# Worked mutations on a minibinder for a bacterial SET domain methyltransferase

## The starting design and how it sits

The target is a bacterial SET domain-containing protein-lysine N-methyltransferase, an enzyme family that transfers methyl groups to lysine side chains.

Target sequence: MPKPKIFTESDFDVRPSTIKGAGQGLFAKTHIREEDTIGYYTGEVIDENAFHDPERPFSAYVLWVCRTHIIIGEGPKANYTRYINHSDEPNAFLVVSHRWKSARFEALCDIAPGEEIFFNYGEDYWE

The binder is a 92-residue minibinder.

Starting design: DEEELKEIKEKVLKRLEELLKDPKITKKEAEKEVFKYFKQLIFEYARKNGYKGNLFKFSAETVEFANKLRKTLAAKIAKFFKKNGKNYKDNQ

Structure prediction before any mutation:
């Protein structure tokens, strides 16, 4: 029985996506097993009032967990998961938890080294 | 696409004009309402392009548009309230 693996930024490459026009994508450097946690989506956490502040610059990366927990996936607190792109044939999925105020990507299947990681942005899973 | 973003700009500017017709509206209230509407339209645009969940990743084009419009709105509001301070507004 293999032990759970904790991934870090060094386990991934950020480089041009295999999807034309999608910009940068996230690629595995190591084997990721089905159901492994690829990583948590991190960044500056703000509430609804701060999100609507007219002086706040518009961000390219936004994940809405709840009214008191909106994750802005930019800046020093952001990580590699912000580069995960959409595909209709994903190999990962997003799990959002109101209880734990978190959002993470999990592998839908085994992901080989060199493969780009994708999720479907039309589908959320809740915990 | 460029046509949808142009439509968003037109709607937001029209909303601002409507808000500024209220003689009792403050600068802070006008900013809050028009920026909320602006964000609402940008997120509706994203949902039309397939973002049905909680994670949004906006294109560089959309981000540039949004920040340019945000700055335009701020400038128009500042100019309006500087030119039409309390005394001018009270005559409407």
């Amino acid at each position: 029985m293999p032990k759970p693996k904790i991934f870090t930024e060094s386990d991934f490459d950020v480089r041009p996506s295999t999807i034309k026009g999608a910009g940068q994508g996230l690629f595995a450097k190591t084997h990721i097993r089905e159901e492994d946690t690829i990583g948590y989506y991190t960044g500056e956490v703000i509430d609804e009032n701060a999100f609507h502040d007219p002086e706040r610059p518009f961000s390219a990366y936004v994940l809405w967990v709840c009214r008191t927990h909106i994750i802005i996936g930019e800046g020093p607190k952001a990580n590699y998961t912000r580069y995960i792109n959409h595909s209709d044939e994903p190999n990962a999925f997003l799990v959002v938890s109101h209880r734990w105020k978190s959002a993470r990507f999990e592998a839908l299947c085994d992901i080989a080294p060199g493969e780009e990681i994708f999720f479907n942005y039309g589908e959320d899973y809740w915990e | 696409d460029e046509e949808e973003l142009k439509e968003i700009k037109e709607k937001v500017l029209k909303r601002l004009e409507e808000l500024l017709k209220d003689p009792k509206i403050t600068k802070k209230e006008a900013e809050k309402e028009v920026f909320k509407y602006f964000k609402q339209l940008i997120f509706e645009y994203a949902r039309k392009n397939g973002y049905k969940g909680n994670l949004f990743k906006f294109s560089a084009e959309t981000v540039e548009f949004a920040n340019k419009l945000r700055k335009t709105l701020a400038a128009k509001i500042a100019k309006f309230f500087k030119k039409n301070g309390k005394n001018y507004k009270d005559n409407q």

All structures here are modelled, and each verdict on binding is a prediction resting on a computed interface score, not a measurement.

The binder's helix 2 lies over target F51, P54 and F58, using E31, F35, K39, I42 and F43. A loop and strand 1 follow: binder N54, F56 and F58 pair through their backbones with target W64, V62 and A60, while L55 points into a pocket of Y41, L63 and F119. From helix 3, binder A66 and N67 touch target F58, and R70 reaches R56. This design is the first lead.

## K39→R + F56→V

What happens if helix 2's K39, which bonds to the backbone of target F51 and touches F58, becomes arginine, while strand 1's F56 becomes valine?

The candidate is predicted to bind worse, so the current lead stays. R39 keeps the F51 bond and adds one to the backbone of target R56, but swaps its contact with F58 for one with H52. V56 still pairs with V62 through its backbone. Losing the nonpolar contact with F58 may matter, though the two mutations cannot be separated.

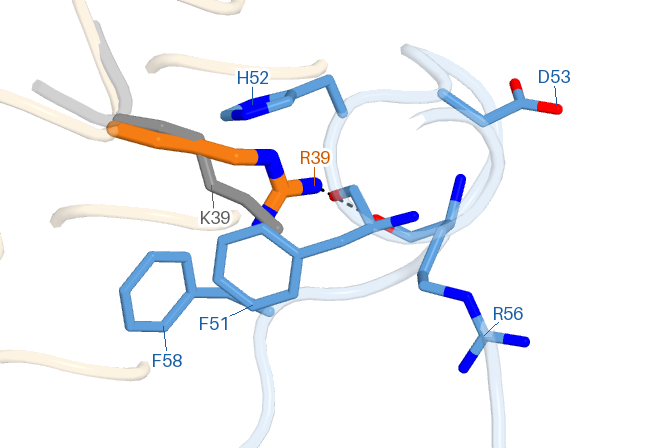
K39→R on the binder, with the old side chain gray, the new one orange and target residues F51, H52, R56 and F58 in blue. Here and below, any dashes link polar atoms that lie close in one sampled model; the text counts only contacts that most of the models share.

## Y51→I + F56→A

Can the loop residue Y51, resting against target Y121, become isoleucine while F56 shrinks to alanine?

The predicted loss is large, and the lead is unchanged. I51 still touches Y121 and A56 keeps its backbone pairing with V62. Nearby, binder G53 loses its backbone bond to Y121 and R70 its contact with R56. Alanine removes most of a large aromatic side chain, a possible cost, but the listed contacts do not settle the matter.

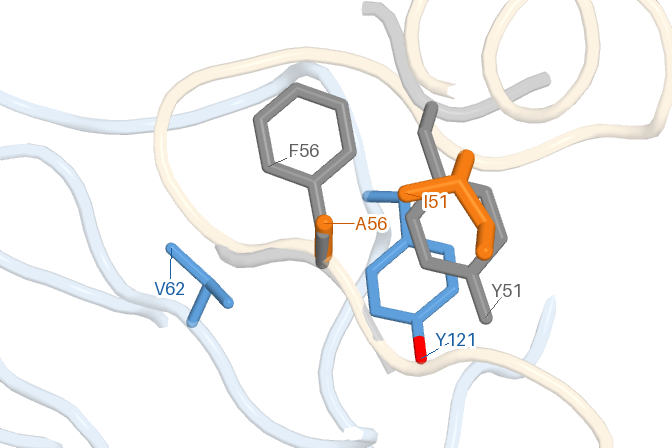
Y51→I and F56→A, shown with target Y121 and V62.

## I42→M + F56→L

Would two nonpolar swaps be tolerated, methionine for I42 on helix 2 and leucine for F56 on strand 1?

The modelled interface deteriorates badly, and the lead holds. M42 still rests against target F58, and L56 still pairs with V62. The visible damage is next door, where binder F43 loses its contact with target F58. The contacts at the mutated positions do not explain so large a drop.

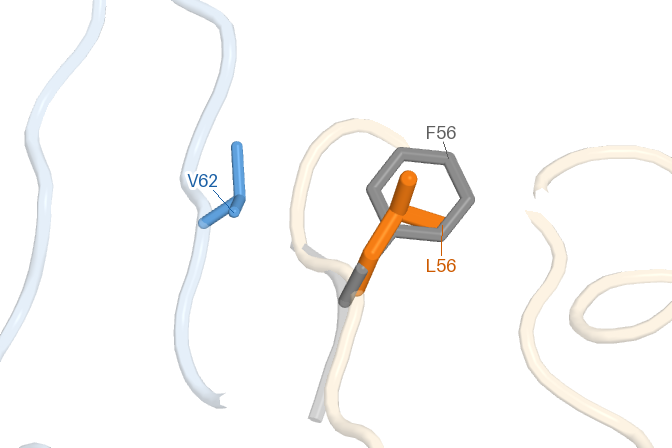
F56→L in strand 1, beside target V62.

## F56→L + A66→S

What if leucine at 56 is combined instead with serine at A66, the small helix 3 residue touching target F58?

Again the predicted effect is strongly negative, and the lead remains. The model settles on no reliable placement for this candidate, so its contacts cannot be compared with the old ones and the cause stays open.

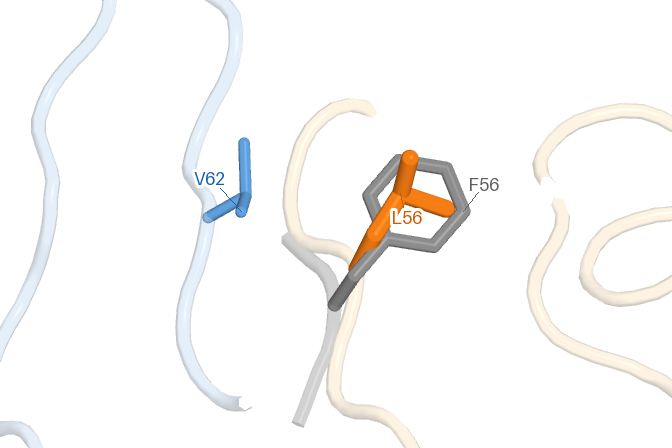
F56→L from the pairing with A66→S, beside target V62.

## K57→R + A74→M

Binder K57, on strand 1, touches target Y61 and bonds to N85; A74, on helix 3, has no steady contact. What do arginine and methionine do there?

The modelled interface improves, and this candidate becomes the current lead. R57 keeps both older contacts and adds side-chain bonds to the backbones of target Q24 and Y83. M74 now reaches P54. Arginine's greater capacity for hydrogen bonds plausibly helps, as may the new nonpolar contact, but their shares are unknown.

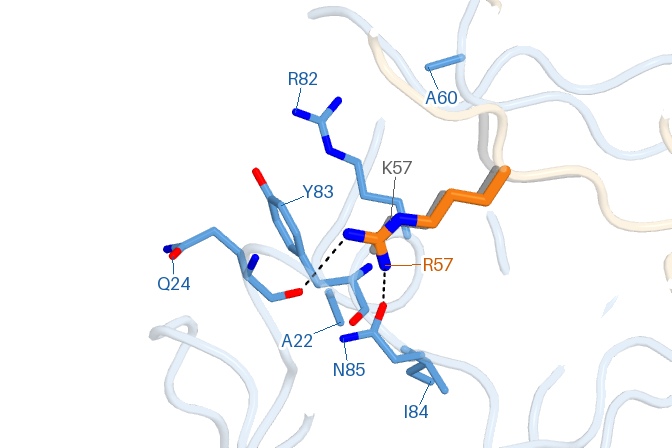
K57→R, with target Q24, Y83 and N85 among the residues drawn.

## Y51→Q + N54→K + F56→M + R57→K

How does the lead fare with glutamine at 51, lysine at loop position 54, methionine at 56 and lysine restored at 57?

This one is predicted to bind worse, so the lead stands. Q51 still touches Y121, M56 keeps its backbone pairing, and K54 holds W64 while gaining V96. K57, however, lacks the bonds to the backbones of Q24 and Y83, and binder N49 loses its backbone bond to Y121. Fewer polar contacts at 57 may contribute; four simultaneous mutations allow no firmer claim.

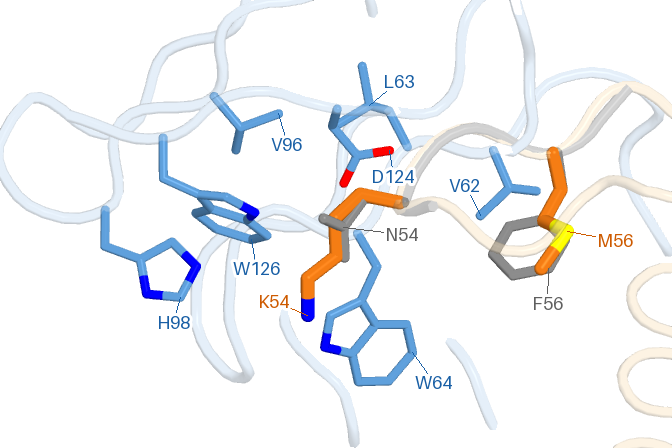
N54→K and F56→M, with target V62, W64, V96 and D124 among the residues drawn.

## K32→Y + F35→M

On helix 2, K32 has no steady target contact and F35 lies on target P54. Do tyrosine and methionine suit these places?

There is a predicted gain, and the lead passes to this candidate. Y32 touches and hydrogen-bonds to target N49 and H52, while M35 keeps P54. In exchange, R57 loses its bonds to the backbones of Q24 and Y83. Tyrosine, both aromatic and polar, offers new contacts that may outweigh that loss, though M35 could share the credit.

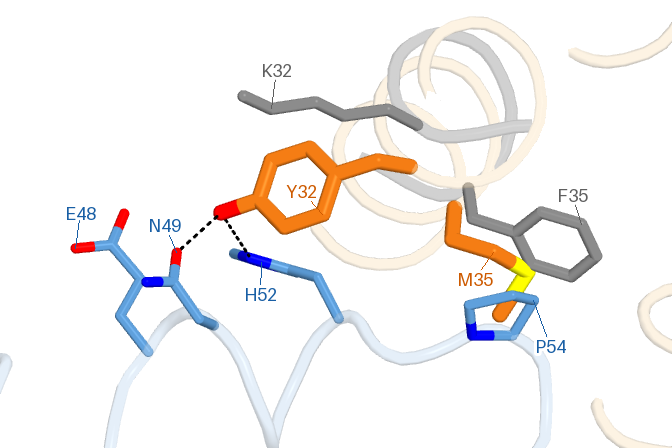
K32→Y and F35→M, facing target N49, H52 and P54.

## F43→Y + F58→L

Binder F43 touches target F51, F58 and V62 from helix 2; binder F58, in the loop after strand 1, touches target F58 and A60. What follows from tyrosine at 43 and leucine at 58?

The predicted effect is negative, and the lead is kept. Y43 retains its contacts and adds a bond to the backbone of target S59. L58 keeps A60 but lets go of target F58, perhaps because it has no aromatic ring to set against that phenylalanine.

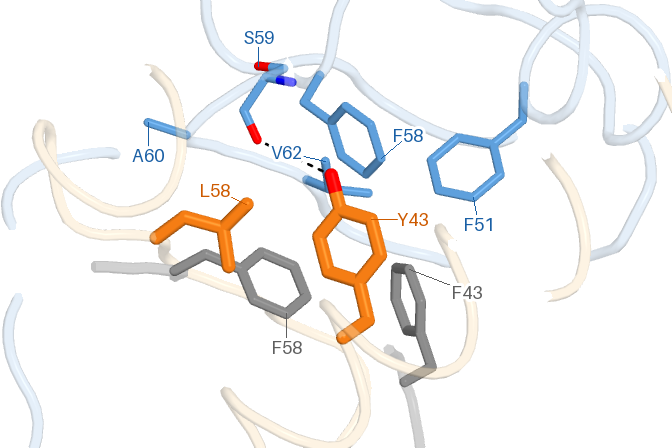
F43→Y and F58→L, near target F51, F58, S59 and A60.

## N54→P + A66→V

N54 forms polar bonds with target W64 and D124. Can proline replace it, with valine at A66?

The prediction is essentially level, so the lead is not replaced. P54 keeps the backbone pairing with W64 and loses the other polar bonds, but gains nonpolar contacts with target L63, L94 and V96. V66 still touches F58. One kind of contact may roughly compensate for the other.

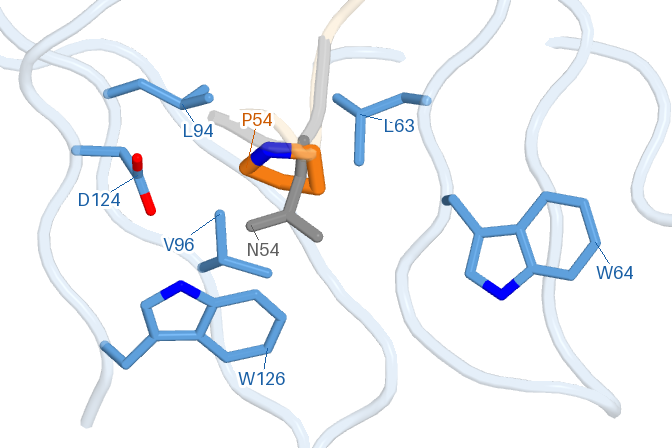
N54→P, with target L63, W64, L94 and D124 among the residues drawn.

## L55→K + A66→Y

Does the pocket around L55, formed by target Y41, L63, F105 and F119, accept lysine, with tyrosine at 66?

It is predicted to bind far worse, leaving the lead in place. K55 stays in the pocket and even bonds to the backbones of R82 and I84, while Y66 still touches F58. A charged group among mostly nonpolar neighbors is a likely cost, although Y66 may share the blame.

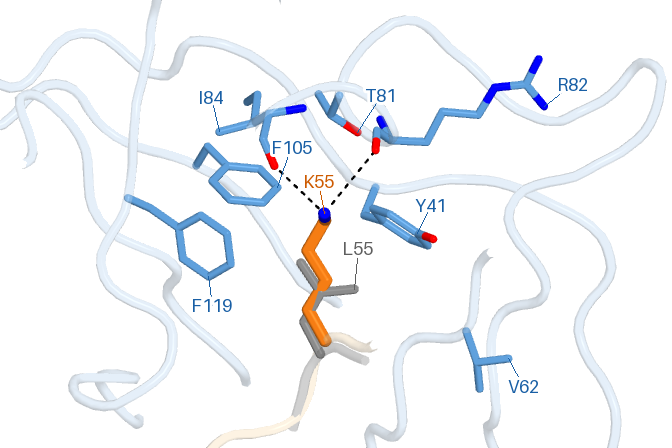
L55→K, with target Y41, R82, I84 and F119 among the residues drawn.

## Y51→S + R70→E

R70, on helix 3, bonds to the backbone of target P54 and touches R56. What if it becomes glutamate while Y51 becomes serine?

A large predicted loss follows, and the lead survives. S51 has no steady contact with the target, and E70 makes only faint contact with R56, P57 and F58, without the bond to P54. Glutamate is shorter and oppositely charged, so it may be unable to replace arginine's reach.

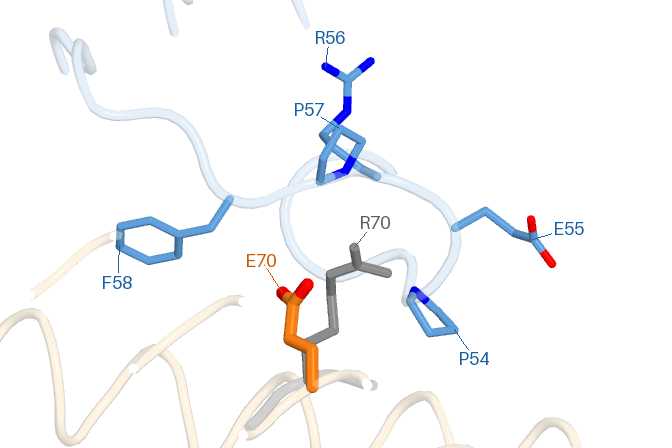
R70→E, with target P54, R56, P57 and F58 among the residues drawn.

## E7→K + Y51→Q + N54→P + N67→D

Here proline at 54 returns with glutamine at 51, aspartate at N67 on helix 3, and lysine at E7, a helix 1 residue away from the target. Does the combination help?

The modelled interface improves, giving a new lead. Q51 both touches Y121 and hydrogen-bonds to it. P54 trades polar bonds for contact with L63 and L94, and D67 keeps its bond to the backbone of target F58. R57 also regains its bonds to Q24 and Y83. Added polar and nonpolar contacts may both contribute, but no single mutation earns the credit.

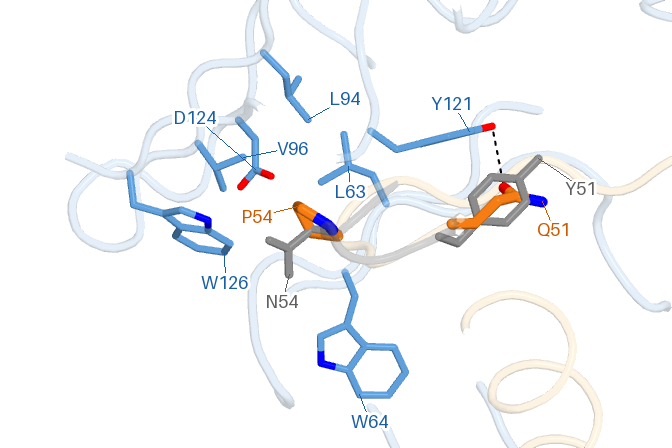
Y51→Q and N54→P, with target Y121, L63, W64 and L94 among the residues drawn.

## L55→M + F58→Q

Is methionine a fair substitute for L55, with glutamine replacing binder F58?

The predicted loss is large, and the lead stays put. M55 keeps every pocket contact and adds R82, so its contacts do not account for the fall. Q58 keeps its backbone pairing with A60 but loses target F58, which binder F43 also releases. A polar, non-aromatic side chain is probably a poor match for that phenylalanine.

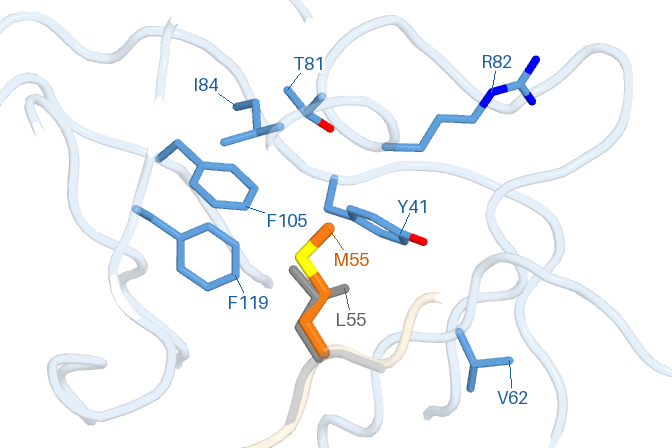
L55→M, with target Y41, R82, F105 and F119 among the residues drawn.

## E31→I + R70→E

What if glutamate at 70 comes instead with isoleucine at E31, the helix 2 residue resting on target P54?

The candidate is predicted to bind far worse; the lead is unaffected. I31 still touches P54, but E70 has only a faint contact with target F58. Binder Y32 also loses its bonds to N49 and H52. The missing arginine bond to P54 is again a plausible part of the cause.

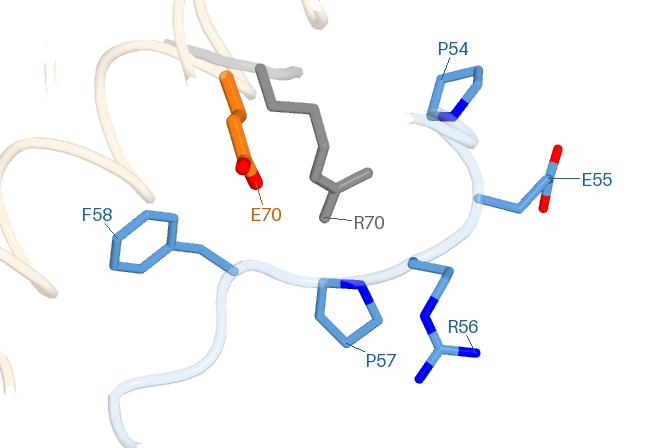
R70→E from the pairing with E31→I, with target P54, R56 and F58 among the residues drawn.

## K14→A + D67→N

Does restoring asparagine at 67 matter, when paired with alanine at K14, a helix 1 residue without target contact?

The predicted effect is close to nil, so the lead is retained. N67 makes the same bond to the backbone of target F58 and also touches P57. Both side chains are small and polar, which may make them nearly interchangeable here.

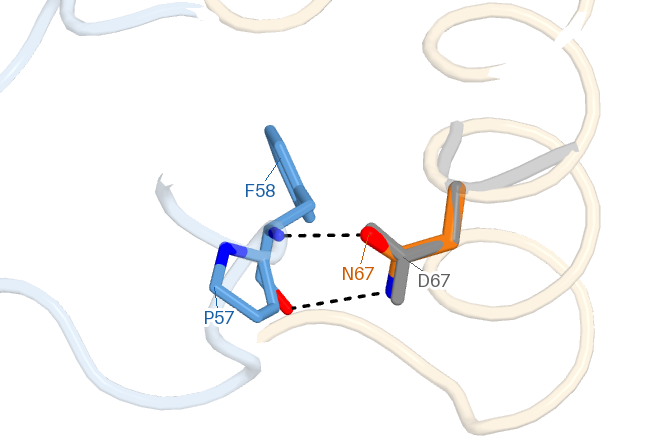
D67→N, facing target P57 and F58.

## Y32→L + F43→Y

Can leucine replace Y32, with tyrosine at F43?

Predicted binding barely shifts, and the lead carries on. L32 keeps H52 but gives up N49 and both hydrogen bonds; Y43 keeps F51 and F58 but loses V62. These lost contacts would suggest a decline, so they do not explain the tie.

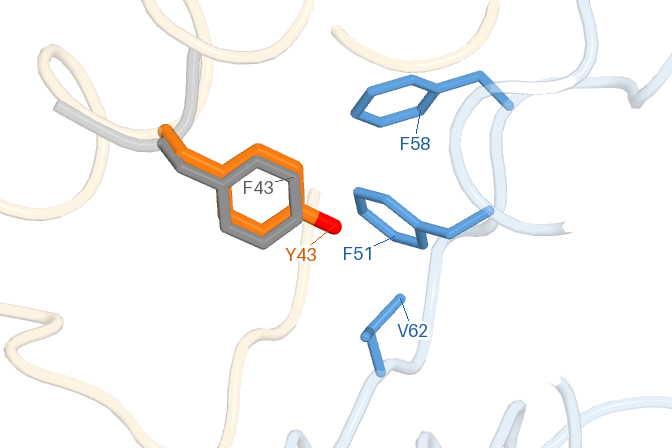
F43→Y, near target F51, F58 and V62.

## The resulting design

The overall best is the lead carrying E7→K, K32→Y, F35→M, Y51→Q, N54→P, K57→R, N67→D and A74→M. Against the starting design, its predicted gain is large.

Final design: DEEELKKIKEKVLKRLEELLKDPKITKKEAEYEVMKYFKQLIFEYARKNGQKGPLFRFSAETVEFADKLRKTLMAKIAKFFKKNGKNYKDNQ

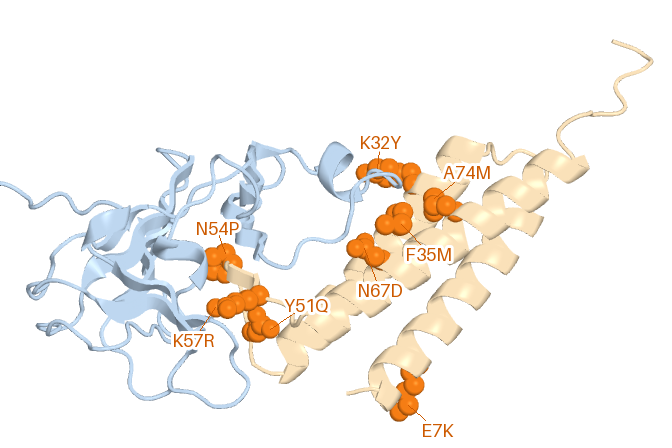
The whole final complex, with the target pale blue, the binder pale orange and the side chains that differ from the start as orange spheres.

## What this target wants from a binder

The predictions favor an aromatic side chain at binder 58, against target F58: leucine and glutamine both lose that contact in weaker candidates. They favor leucine at 55, in the pocket of Y41, L63, F105 and F119; lysine and methionine both accompany large losses. Phenylalanine at 56 looks worth keeping, since valine, alanine, leucine and methionine all appear in losing candidates, though the contacts do not show why.

Arginine suits 57, where it can reach Q24, Y83 and N85, and 70, where it holds the backbone of P54. Glutamate at 70 is best avoided, having featured in two large losses with different partners.

Elsewhere there is more freedom. Proline at 54 ranges from neutral to part of a gain. Glutamine at 51 appears in both a loss and a gain, so its value seems to depend on its surroundings, while isoleucine and serine there accompany large losses. Asparagine and aspartate look equivalent at 67. Tyrosine at 32 arrives with a gain, yet leucine matches it in one pairing. Because every candidate combines mutations, these preferences remain predictions to be tested one position at a time.